The target was a CinA family protein from a Chloroflexota bacterium.

Target sequence: MPPDPEIFALAQQVGERLRRQGRSLAVAESCTGGLLGGALTDVPGSSAYFLGGVISYADRVKVEQLQVPEGTLHRHGAVSEETAAAMASGVRRLLRADIGVSITGVSGPDAEGTKPVGLTFIGIAAPTLDISNARMALKRRSRGPTGPPASGGGESIKPSSRGGGESVLTHRFQWTGDRWDNRRRSVIAALELLVQTLGAWH

Starting nanobody, numbered sequentially along the chain: EVQLVESGGGLVQPGGSLTLSCAASGFTSRLYSDAWYRQAPGKKRELVAAIGIRGKTEYMDSVKGRFTISRDNAKNSVYLQMNSLRAEDTAVYYCARLSLEEKDLISWGQGTLVTVSS

Predicted starting complex, target first:
């Protein structure tokens, strides 16, 4: 199938910045089912920077492959800022990437417990200094024009549970579309955050 | 569908000890993580301790060194040994089982009251 033009353009920008910086990327997906990895690999030459990823759809894959703590799943559930952070850190470590990015959310049509359809968290794990620079750059931008209904919810920087000079930047989103719209918007948001984050750390 | 029944709660003096038990019965996933939660009056339910599929344990900071979670697979039971109890440990304690073969599927017991009072 031909690539979505908006997604393809964003994936090209991500790849260009990764190549310029000599950095590698790994992804951890849940609700998006491989769509982010697919979008990245649509770009010719993506093997120069994209290592691969994990589709951690069932919770045991998050635990066993990404080392998401079971206490995190108990305390916060799979769709949470804390799980997104652990997934991003986990895939970064598993694949020895410079950057890990995660997506976990409720695509619908049914809610997941008390968590509404469209609730989505995206995590970006990277060295602490790079994350600090990205947060400073985002603070200097007044309003990022993301597509309609994409609200840039609160962002958070979390120390990596594994330490070692890693931090994780997380963002919360609330999509309002159907299952396919919510999955698409999650991919776009992850790529947009990567473009912004990579642009900010020199 | 798993059923979880807690027991062992009661009134205990500060510094005392209690063992909570949770018996699991009925249909359950093959892979799961068990936990003890507690809820004090007017507070949110909070995770106290968890035990994973490989037996790895996690504890909230305030109970580390005082509480021990364990599991006996042959008896299909989960335990919480509580030592050096404090007034702040007073709560209803809940056993929970998180299925790891699905996404966010958790089963709850009915709870057992622990009161720590002089």
């Amino acid at each position: 199938m031909p690539p979505d033009p908006e997604i393809f353009a964003l994936a090209q920008q991500v790849g260009e910045r990764l190549r310029r910086q000599g950095r590698s990327l790994a992804v951890a997906e849940s609700c998006t089912g491989g769509l982010l990895g697919g979008a990245l690999t649509d770009v010719p030459g993506s093997s120069a920077y994209f290592l691969g990823g994990v589709i951690s759809y069932a919770d045991r894959v998050k635990v066993e492959q990404l080392q998401v703590p079971e206490g995190t799943l108990h305390r916060h559930g799979a769709v949470s800022e804390e799980t997104a952070a652990a997934m991003a850190s986990g895939v970064r470590r598993l694949l020895r990437a410079d950057i890990g990015v995660s997506i976990t959310g409720v695509s619908g049509p049914d809610a997941e417990g008390t968590k509404p359809v469209g609730l989505t968290f995206i995590g970006i794990a990277a060295p602490t200094l790079d994350i600090s620079n990205a947060r400073m750059a985002l603070k200097r931008r007044s309003r990022g024009p993301t597509g309609p209904p994409a609200s840039g919810g609160g962002e958070s920087i979390k120390p990596s549970s594994r330490g070692g000079g890693e931090s994780v930047l997380t963002h919360r989103f609330q999509w309002t579309g159907d299952r396919w719209d919510n999955r698409r918007r999650s991919v776009i948001a992850a790529l947009e955050l990567l473009v912004q984050t990579l642009g900010a750390w020199h | 569908e798993v059923q979880l029944v807690e027991s062992g709660g009661g009134l205990v003096q500060p510094g005392g000890s209690l063992t909570l038990s949770c018996a699991a019965s009925g249909f359950t996933s093959r892979l799961y993580s068990d936990a003890w939660y507690r809820q004090a009056p007017g507070k949110k339910r909070e995770l106290v301790a968890a035990i994973g599929i490989r037996g790895k344990t996690e504890y909230m900071d305030s109970v580390k060194g005082r509480f021990t979670i364990s599991r006996d697979n042959a008896k299909n039971s989960v335990y919480l040994q509580m030592n050096s109890l404090r007034a702040e440990d007073t709560a209803v304690y809940y056993c929970a089982r998180l299925s790891l073969e699905e996404k966010d599927l958790i089963s709850w017991g009915q709870g057992t009251l622990v009161t720590v009072s002089s």

All structures and outcomes here are computed predictions, and none was checked at the bench.

Round 1 made two swaps in the binder, D34→S and K103→G. D34 only grazed the target's H74, while K103, in CDR3, lay against target A78, salt-bridged to E112 and hydrogen-bonded to the G105 backbone. Note on this pair: predicted binding went down sharply. No reliable bound arrangement emerged. Losing the lysine's contacts was the likelier cause, though the swaps weren't tried separately.

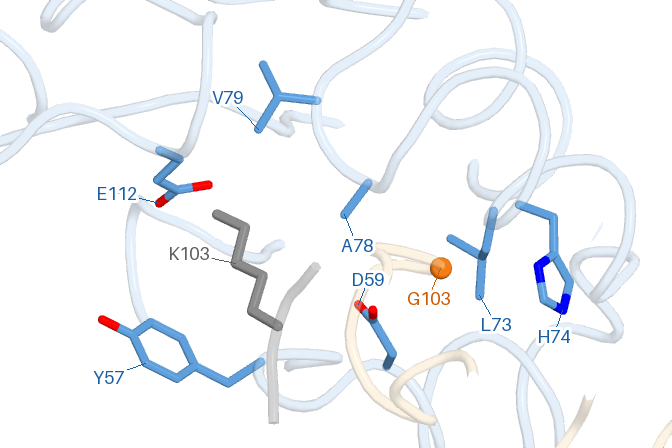
K103→G near target A78 and E112, with the old side chain gray, the new one orange and target residues blue. Throughout, dashed lines are the polar contacts of just the one model drawn; the text goes by what most predictions agree on, which may be fewer bonds.

Round 2 went back to the start for E101→F and I106→H, at CDR3 positions that just brushed target A58 and H74, respectively. Tried both; binding to the target dropped steeply, per the model. The complex became uncertain, which such faint original contacts didn't explain.

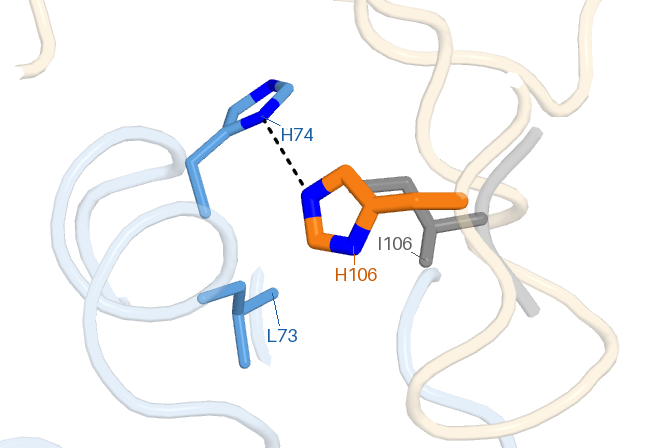
I106→H beside target L73 and H74.

Round 3 combined A35→Q and L100→T. Binder A35 sat against target H74, and L100 met target R60 through packing and a backbone-to-backbone hydrogen bond. The swaps seemed to diminish predicted affinity greatly. The binder couldn't be placed with confidence. Glutamine may have crowded the histidine, or the β-branched threonine may have disturbed the backbone pairing.

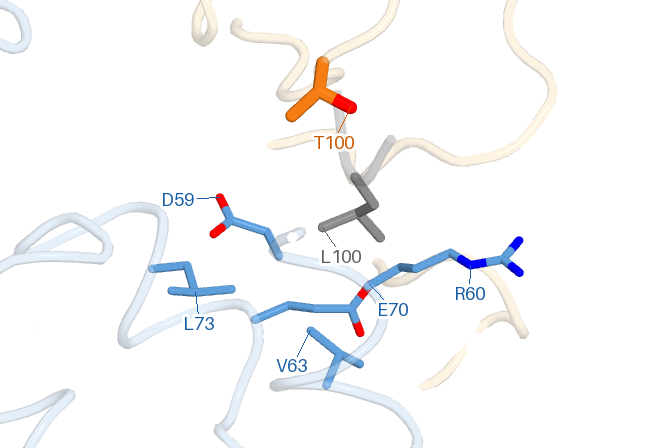
L100→T overlaid on the earlier pose, near target D59, R60 and V63.

Round 4 brought G55→D, L98→R and D104→G. Binder G55 had no lasting contact, and L98 rested on target L73 and H74. D104 touched target G77 and A78 and hydrogen-bonded with D59 and A78, but its charge sat near the acidic D59 and E112. Note on this trio: predicted binding went up, making it the best design so far.

R98 salt-bridged to target D59 while still touching L73, G104 skimmed target E112, and D55 found no steady partner. Binder L100 also gained a backbone bond to target D59. Removing an acid and adding a base probably suited this negative patch, though no single swap could claim the gain.

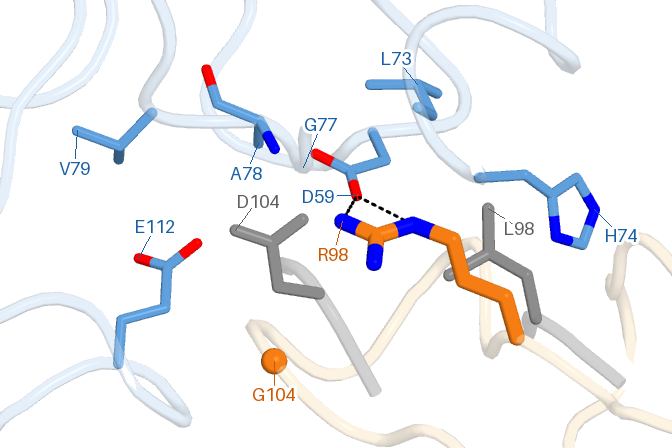
L98→R and D104→G among target D59, L73, H74 and E112.

Round 5 built on those three swaps with D34→Y and R98→D. Binder D34 lay at the edge of target H74, and R98 held the bridge to target D59. Tried the two together; modelled binding fell a long way. No dependable pose remained. An aspartate facing D59 would turn attraction into repulsion, and the bulky tyrosine may have added strain.

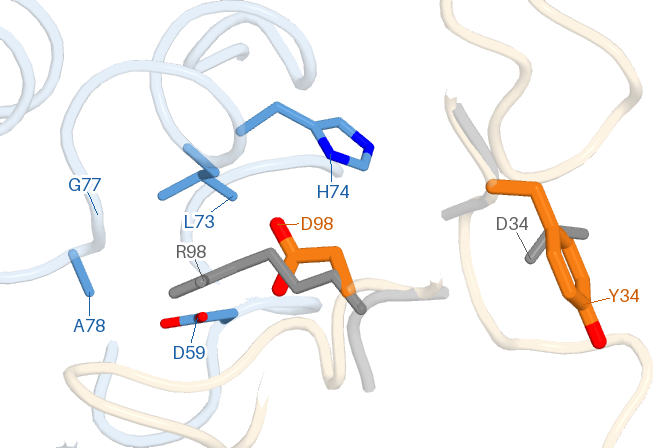
R98→D and D34→Y overlaid on the earlier pose, near target D59, L73 and H74.

Round 6 tested L31→E, G52→N and S99→N. Binder L31 leaned on target R60, while G52 and S99 lightly touched target E70 and D59, respectively. The set seemed to cut expected affinity heavily. The model gave no convincing complex, even though glutamate might have paired with R60. Lost nonpolar packing at 31 or crowding at 52 could have been responsible.

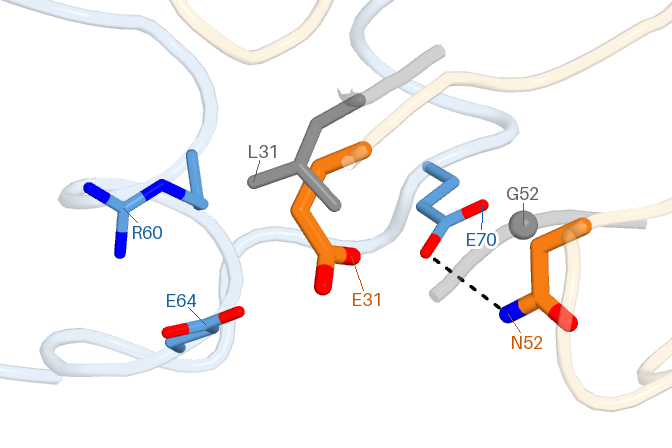
L31→E and G52→N with target R60, E64 and E70.

Round 7 paired L100→E with G104→R. Binder L100 bonded to the backbones of target D59 and R60 and lay against R60, whereas G104 hardly reached target E112. Note on these swaps: computed binding went far down. The pose was unresolved. A new acid beside D59 plausibly cost more than an arginine near E112 could return.

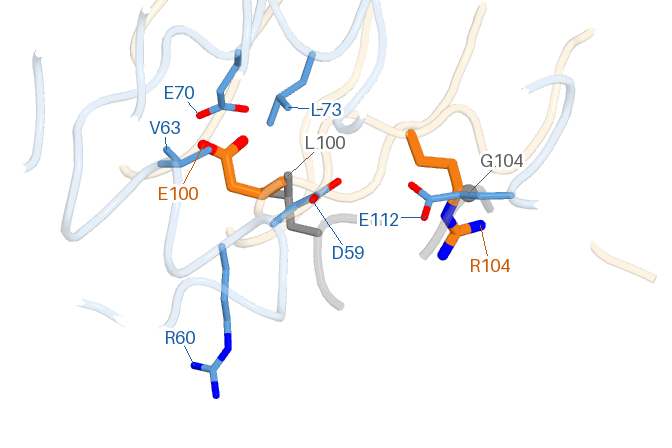
L100→E and G104→R overlaid on the earlier pose, near target D59, R60 and E112.

Round 8 made D34→S, R54→Y and L100→V. Binder D34 was marginal at target H74, R54 in CDR2 salt-bridged to target E64, and L100 ran alongside target D59 and R60. Tried all three; binding dropped markedly, per the model. With no trustworthy complex to inspect, the missing bridge and the shorter, branched valine were only suspects.

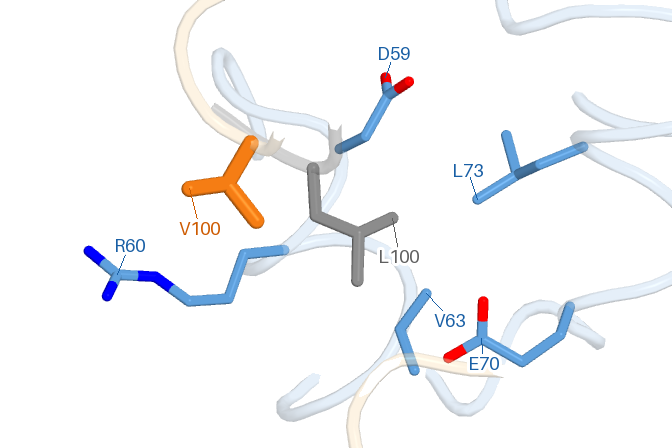
L100→V near target D59, R60 and V63.

Round 9 changed two neighbors, K103→G and G104→S. In the best design so far, K103 lay along target Y57 and E112 and bonded to the Y57 backbone, albeit near the positive K62. G104 only skimmed target E112. The pair seemed to weaken predicted affinity severely. S104 now touched and hydrogen-bonded to E112, but G103 held nothing consistently. The serine apparently couldn't make up for the lysine's long reach.

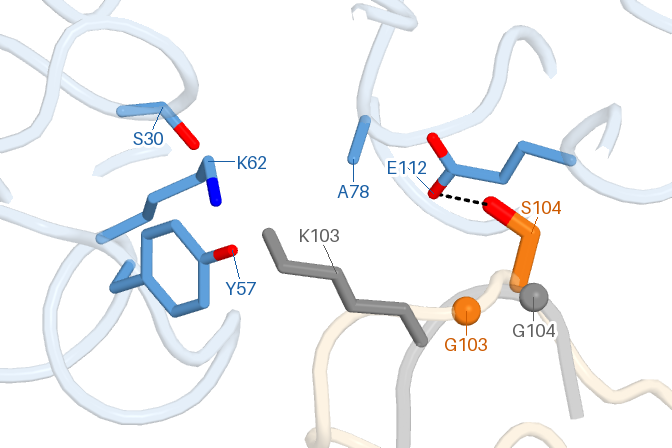
K103→G and G104→S beside target Y57, K62 and E112.

Round 10 used R98→G and K103→D, replacing the binder's contacts with target D59 and L73 on one side and Y57 and E112 on the other. Note on this combination: predicted binding went down a great deal. No clear binding mode survived, probably because CDR3 had lost two positive charges and gained a negative one opposite an acidic surface.

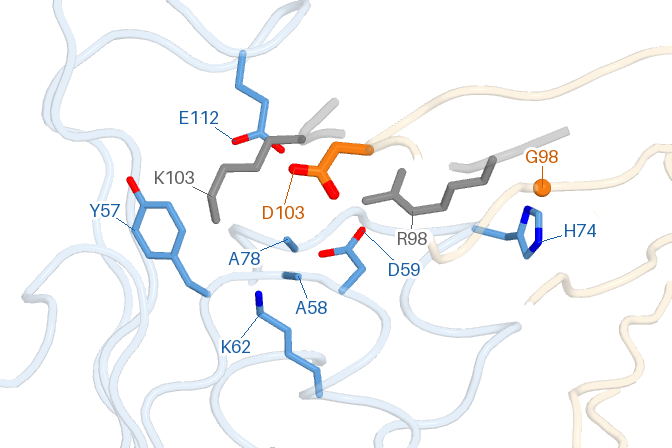
K103→D and R98→G with target Y57, D59, H74 and E112.

Round 11 introduced G52→S, R98→K and K103→Y. Binder G52 grazed target E70, R98 bridged to target D59, and K103 reached target Y57 and E112. Tried the set; modelled binding fell sharply. The binder's placement was uncertain. Keeping a positive charge at 98 wasn't enough here, although either of the other swaps could have done the damage.

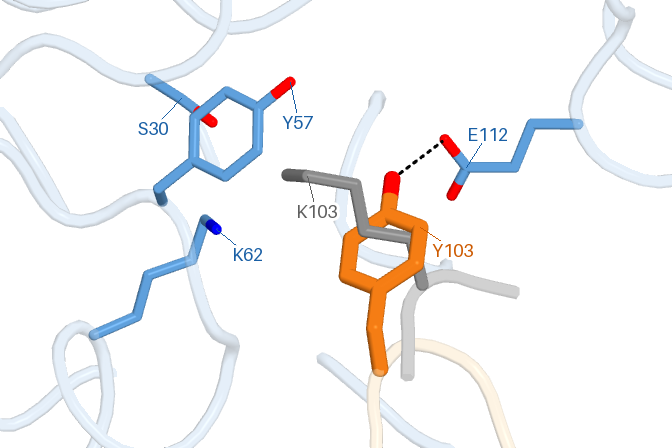
K103→Y near target S30, Y57, K62 and E112.

Round 12 took D34→E and L100→H. Binder D34 brushed target H74, and L100 paired with the backbones of target D59 and R60. These seemed to diminish predicted affinity. E34 remained peripheral. H100 lay against D59 and R60 and hydrogen-bonded to target E70, but lost the R60 backbone bond. Binder I53 and K103 also lost hydrogen bonds, suggesting that the interface had shifted to accommodate the swaps.

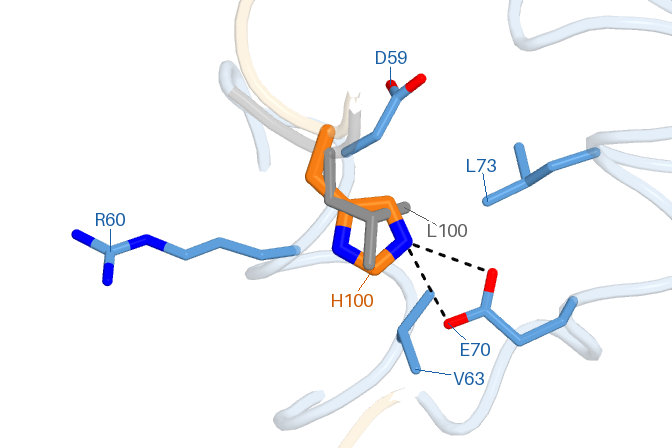
L100→H among target D59, R60 and E70.

Round 13 altered CDR2 with G52→R and R54→N. Binder G52 sat at the fringe of target E70, and R54 paired with target E64. Note on the two: expected binding went down steeply. No credible pose was found. Arginine near E70 looked complementary in charge, but it may not have fitted a glycine's space, and asparagine couldn't keep the E64 salt bridge.

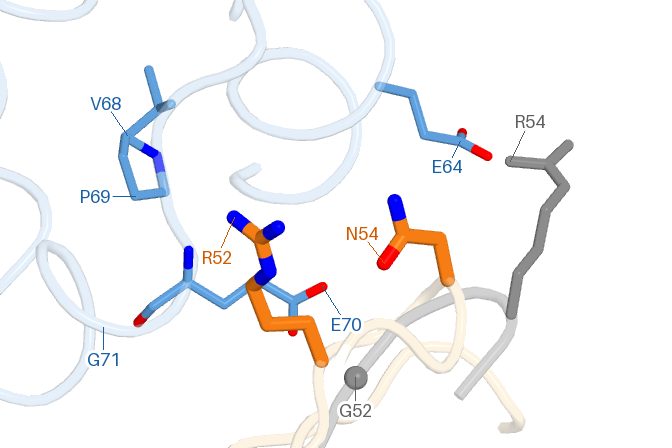
G52→R and R54→N overlaid on the earlier pose, near target E64 and E70.

Round 14 combined R98→L and G104→P. Binder R98 engaged target D59 and L73, while G104 scarcely met target E112. Tried both; binding dropped substantially, per the model. L98 settled against target L73 and H74, and P104 against E112, but the D59 bridge was gone and binder K103 let go of target Y57. Proline's rigid backbone may have pulled the neighboring lysine out of place.

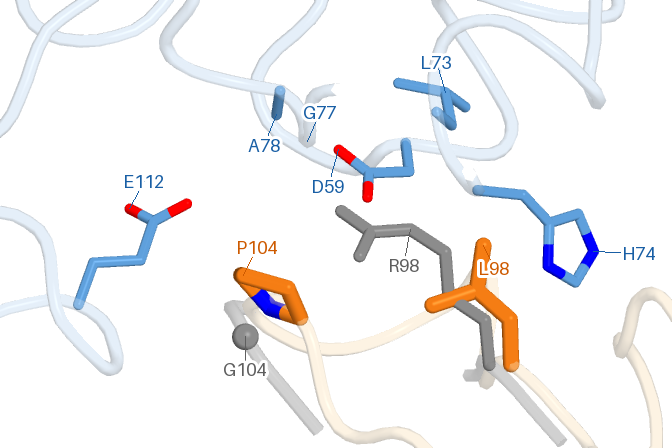
R98→L and G104→P with target D59, L73, H74 and E112.

Round 15 made S33→G and R54→G. Binder S33, in CDR1, hydrogen-bonded to target E70 and H74, and R54 bridged to target E64. The swaps seemed to lower computed affinity. G33 managed only a backbone bond to H74, and G54 had no stable contact. Some new packing elsewhere apparently didn't repay the lost polar interactions.

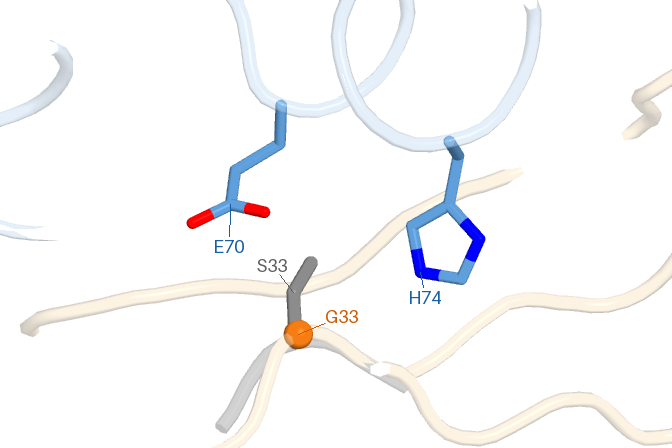
S33→G beside target E70 and H74.

Round 16 tested L31→Y and R98→I. Binder L31 rested on target R60, and R98 contacted target D59 and L73. Note on this pair: predicted binding went up, and it replaced round 4 as the best design so far. Y31 stayed on R60, while I98 gave up the salt bridge and covered target L73 and H74. An aromatic ring can pack well against arginine, and nonpolar contact at 98 may have offset the lost charge.

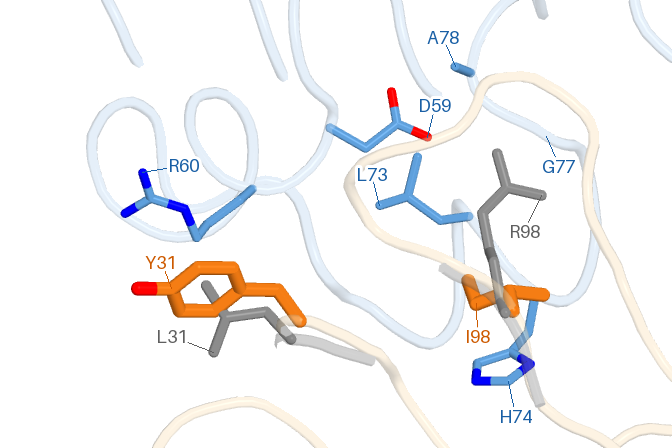
R98→I and L31→Y near target D59, R60, L73 and H74.

Round 17 added D34→T and K103→N to that design. Binder D34 still only brushed target H74, and K103 held target Y57 and E112. Tried them together; modelled binding fell heavily. The complex was no longer well defined. Asparagine, short and neutral, probably couldn't stand in for lysine, though the threonine may also have contributed.

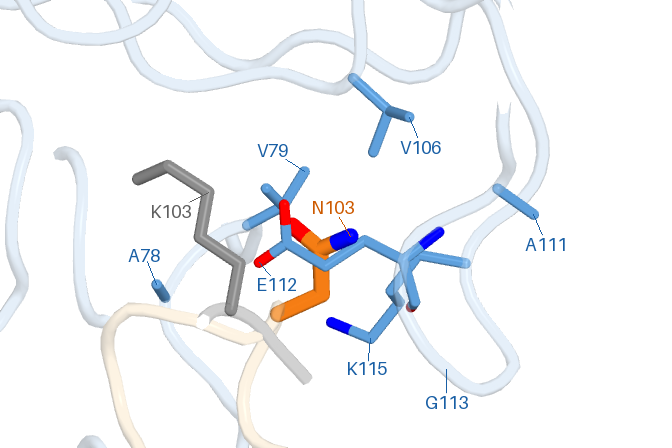
K103→N overlaid on the earlier pose, near target A78, E112 and G113.

Round 18 applied S33→T and I98→R to the round 16 design. Binder S33 touched and hydrogen-bonded to target E70 and H74, and I98 lay on target L73 and H74. The pair seemed to enhance predicted affinity, and both swaps were kept.

T33 retained the packing and the E70 bond, and bonded to H74 through its backbone. R98 restored the bridge to target D59, bonded to the L73 backbone and still covered L73 and H74. Binder Y37 regained a hydrogen bond to H74, and I106 closed in on it. Arginine plausibly supplied packing and charge at once, though its share wasn't separated from threonine's.

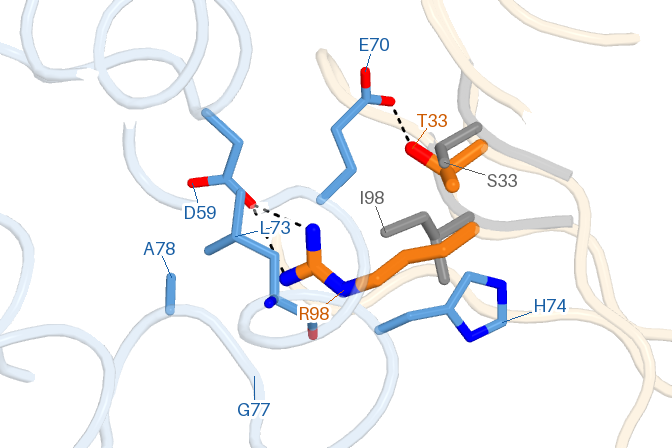
I98→R and S33→T among target D59, E70, L73 and H74.

The round 18 design was the best overall, with predicted binding far better than the start's. It carried L31→Y, S33→T, G55→D, L98→R and D104→G.

Final sequence: EVQLVESGGGLVQPGGSLTLSCAASGFTSRYYTDAWYRQAPGKKRELVAAIGIRDKTEYMDSVKGRFTISRDNAKNSVYLQMNSLRAEDTAVYYCARRSLEEKGLISWGQGTLVTVSS

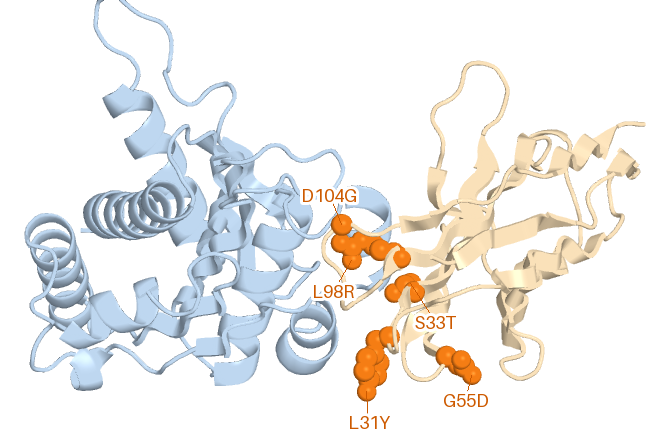
The whole final complex, with the target pale blue, the binder pale orange and side chains that differ from the start as orange spheres.

The predictions favored a binder that surrounded target H74, using a small hydroxyl-bearing residue at 33, a compact alanine at 35, framework Y37 and L47, and I106. Position 98 suited a side chain that packed against target L73 and H74. Isoleucine served, and arginine also reached D59. Target R60 was best covered by tyrosine at binder 31 and leucine at 100, whose backbone paired with the target's, while binder I53 lay against target V63 and E64. Around these contacts, the favored pattern put positive binder residues opposite target acids: R54 at E64, R98 at D59 and K103 near E112, with glycine beside it at 104.

The predictions argued against acids at binder 98, 100, 103 or 104, proline at 104, and anything larger than glycine at 52. Every variant that replaced binder R54, L100 or K103 fared worse, as did every one that replaced D34, whose slight contact didn't explain the pattern. Because swaps always came in groups, these preferences remained inferences, and the best-supported course was to keep H74 enclosed, preserve the backbone pairing at 100 and meet the target's acids with long, positive side chains.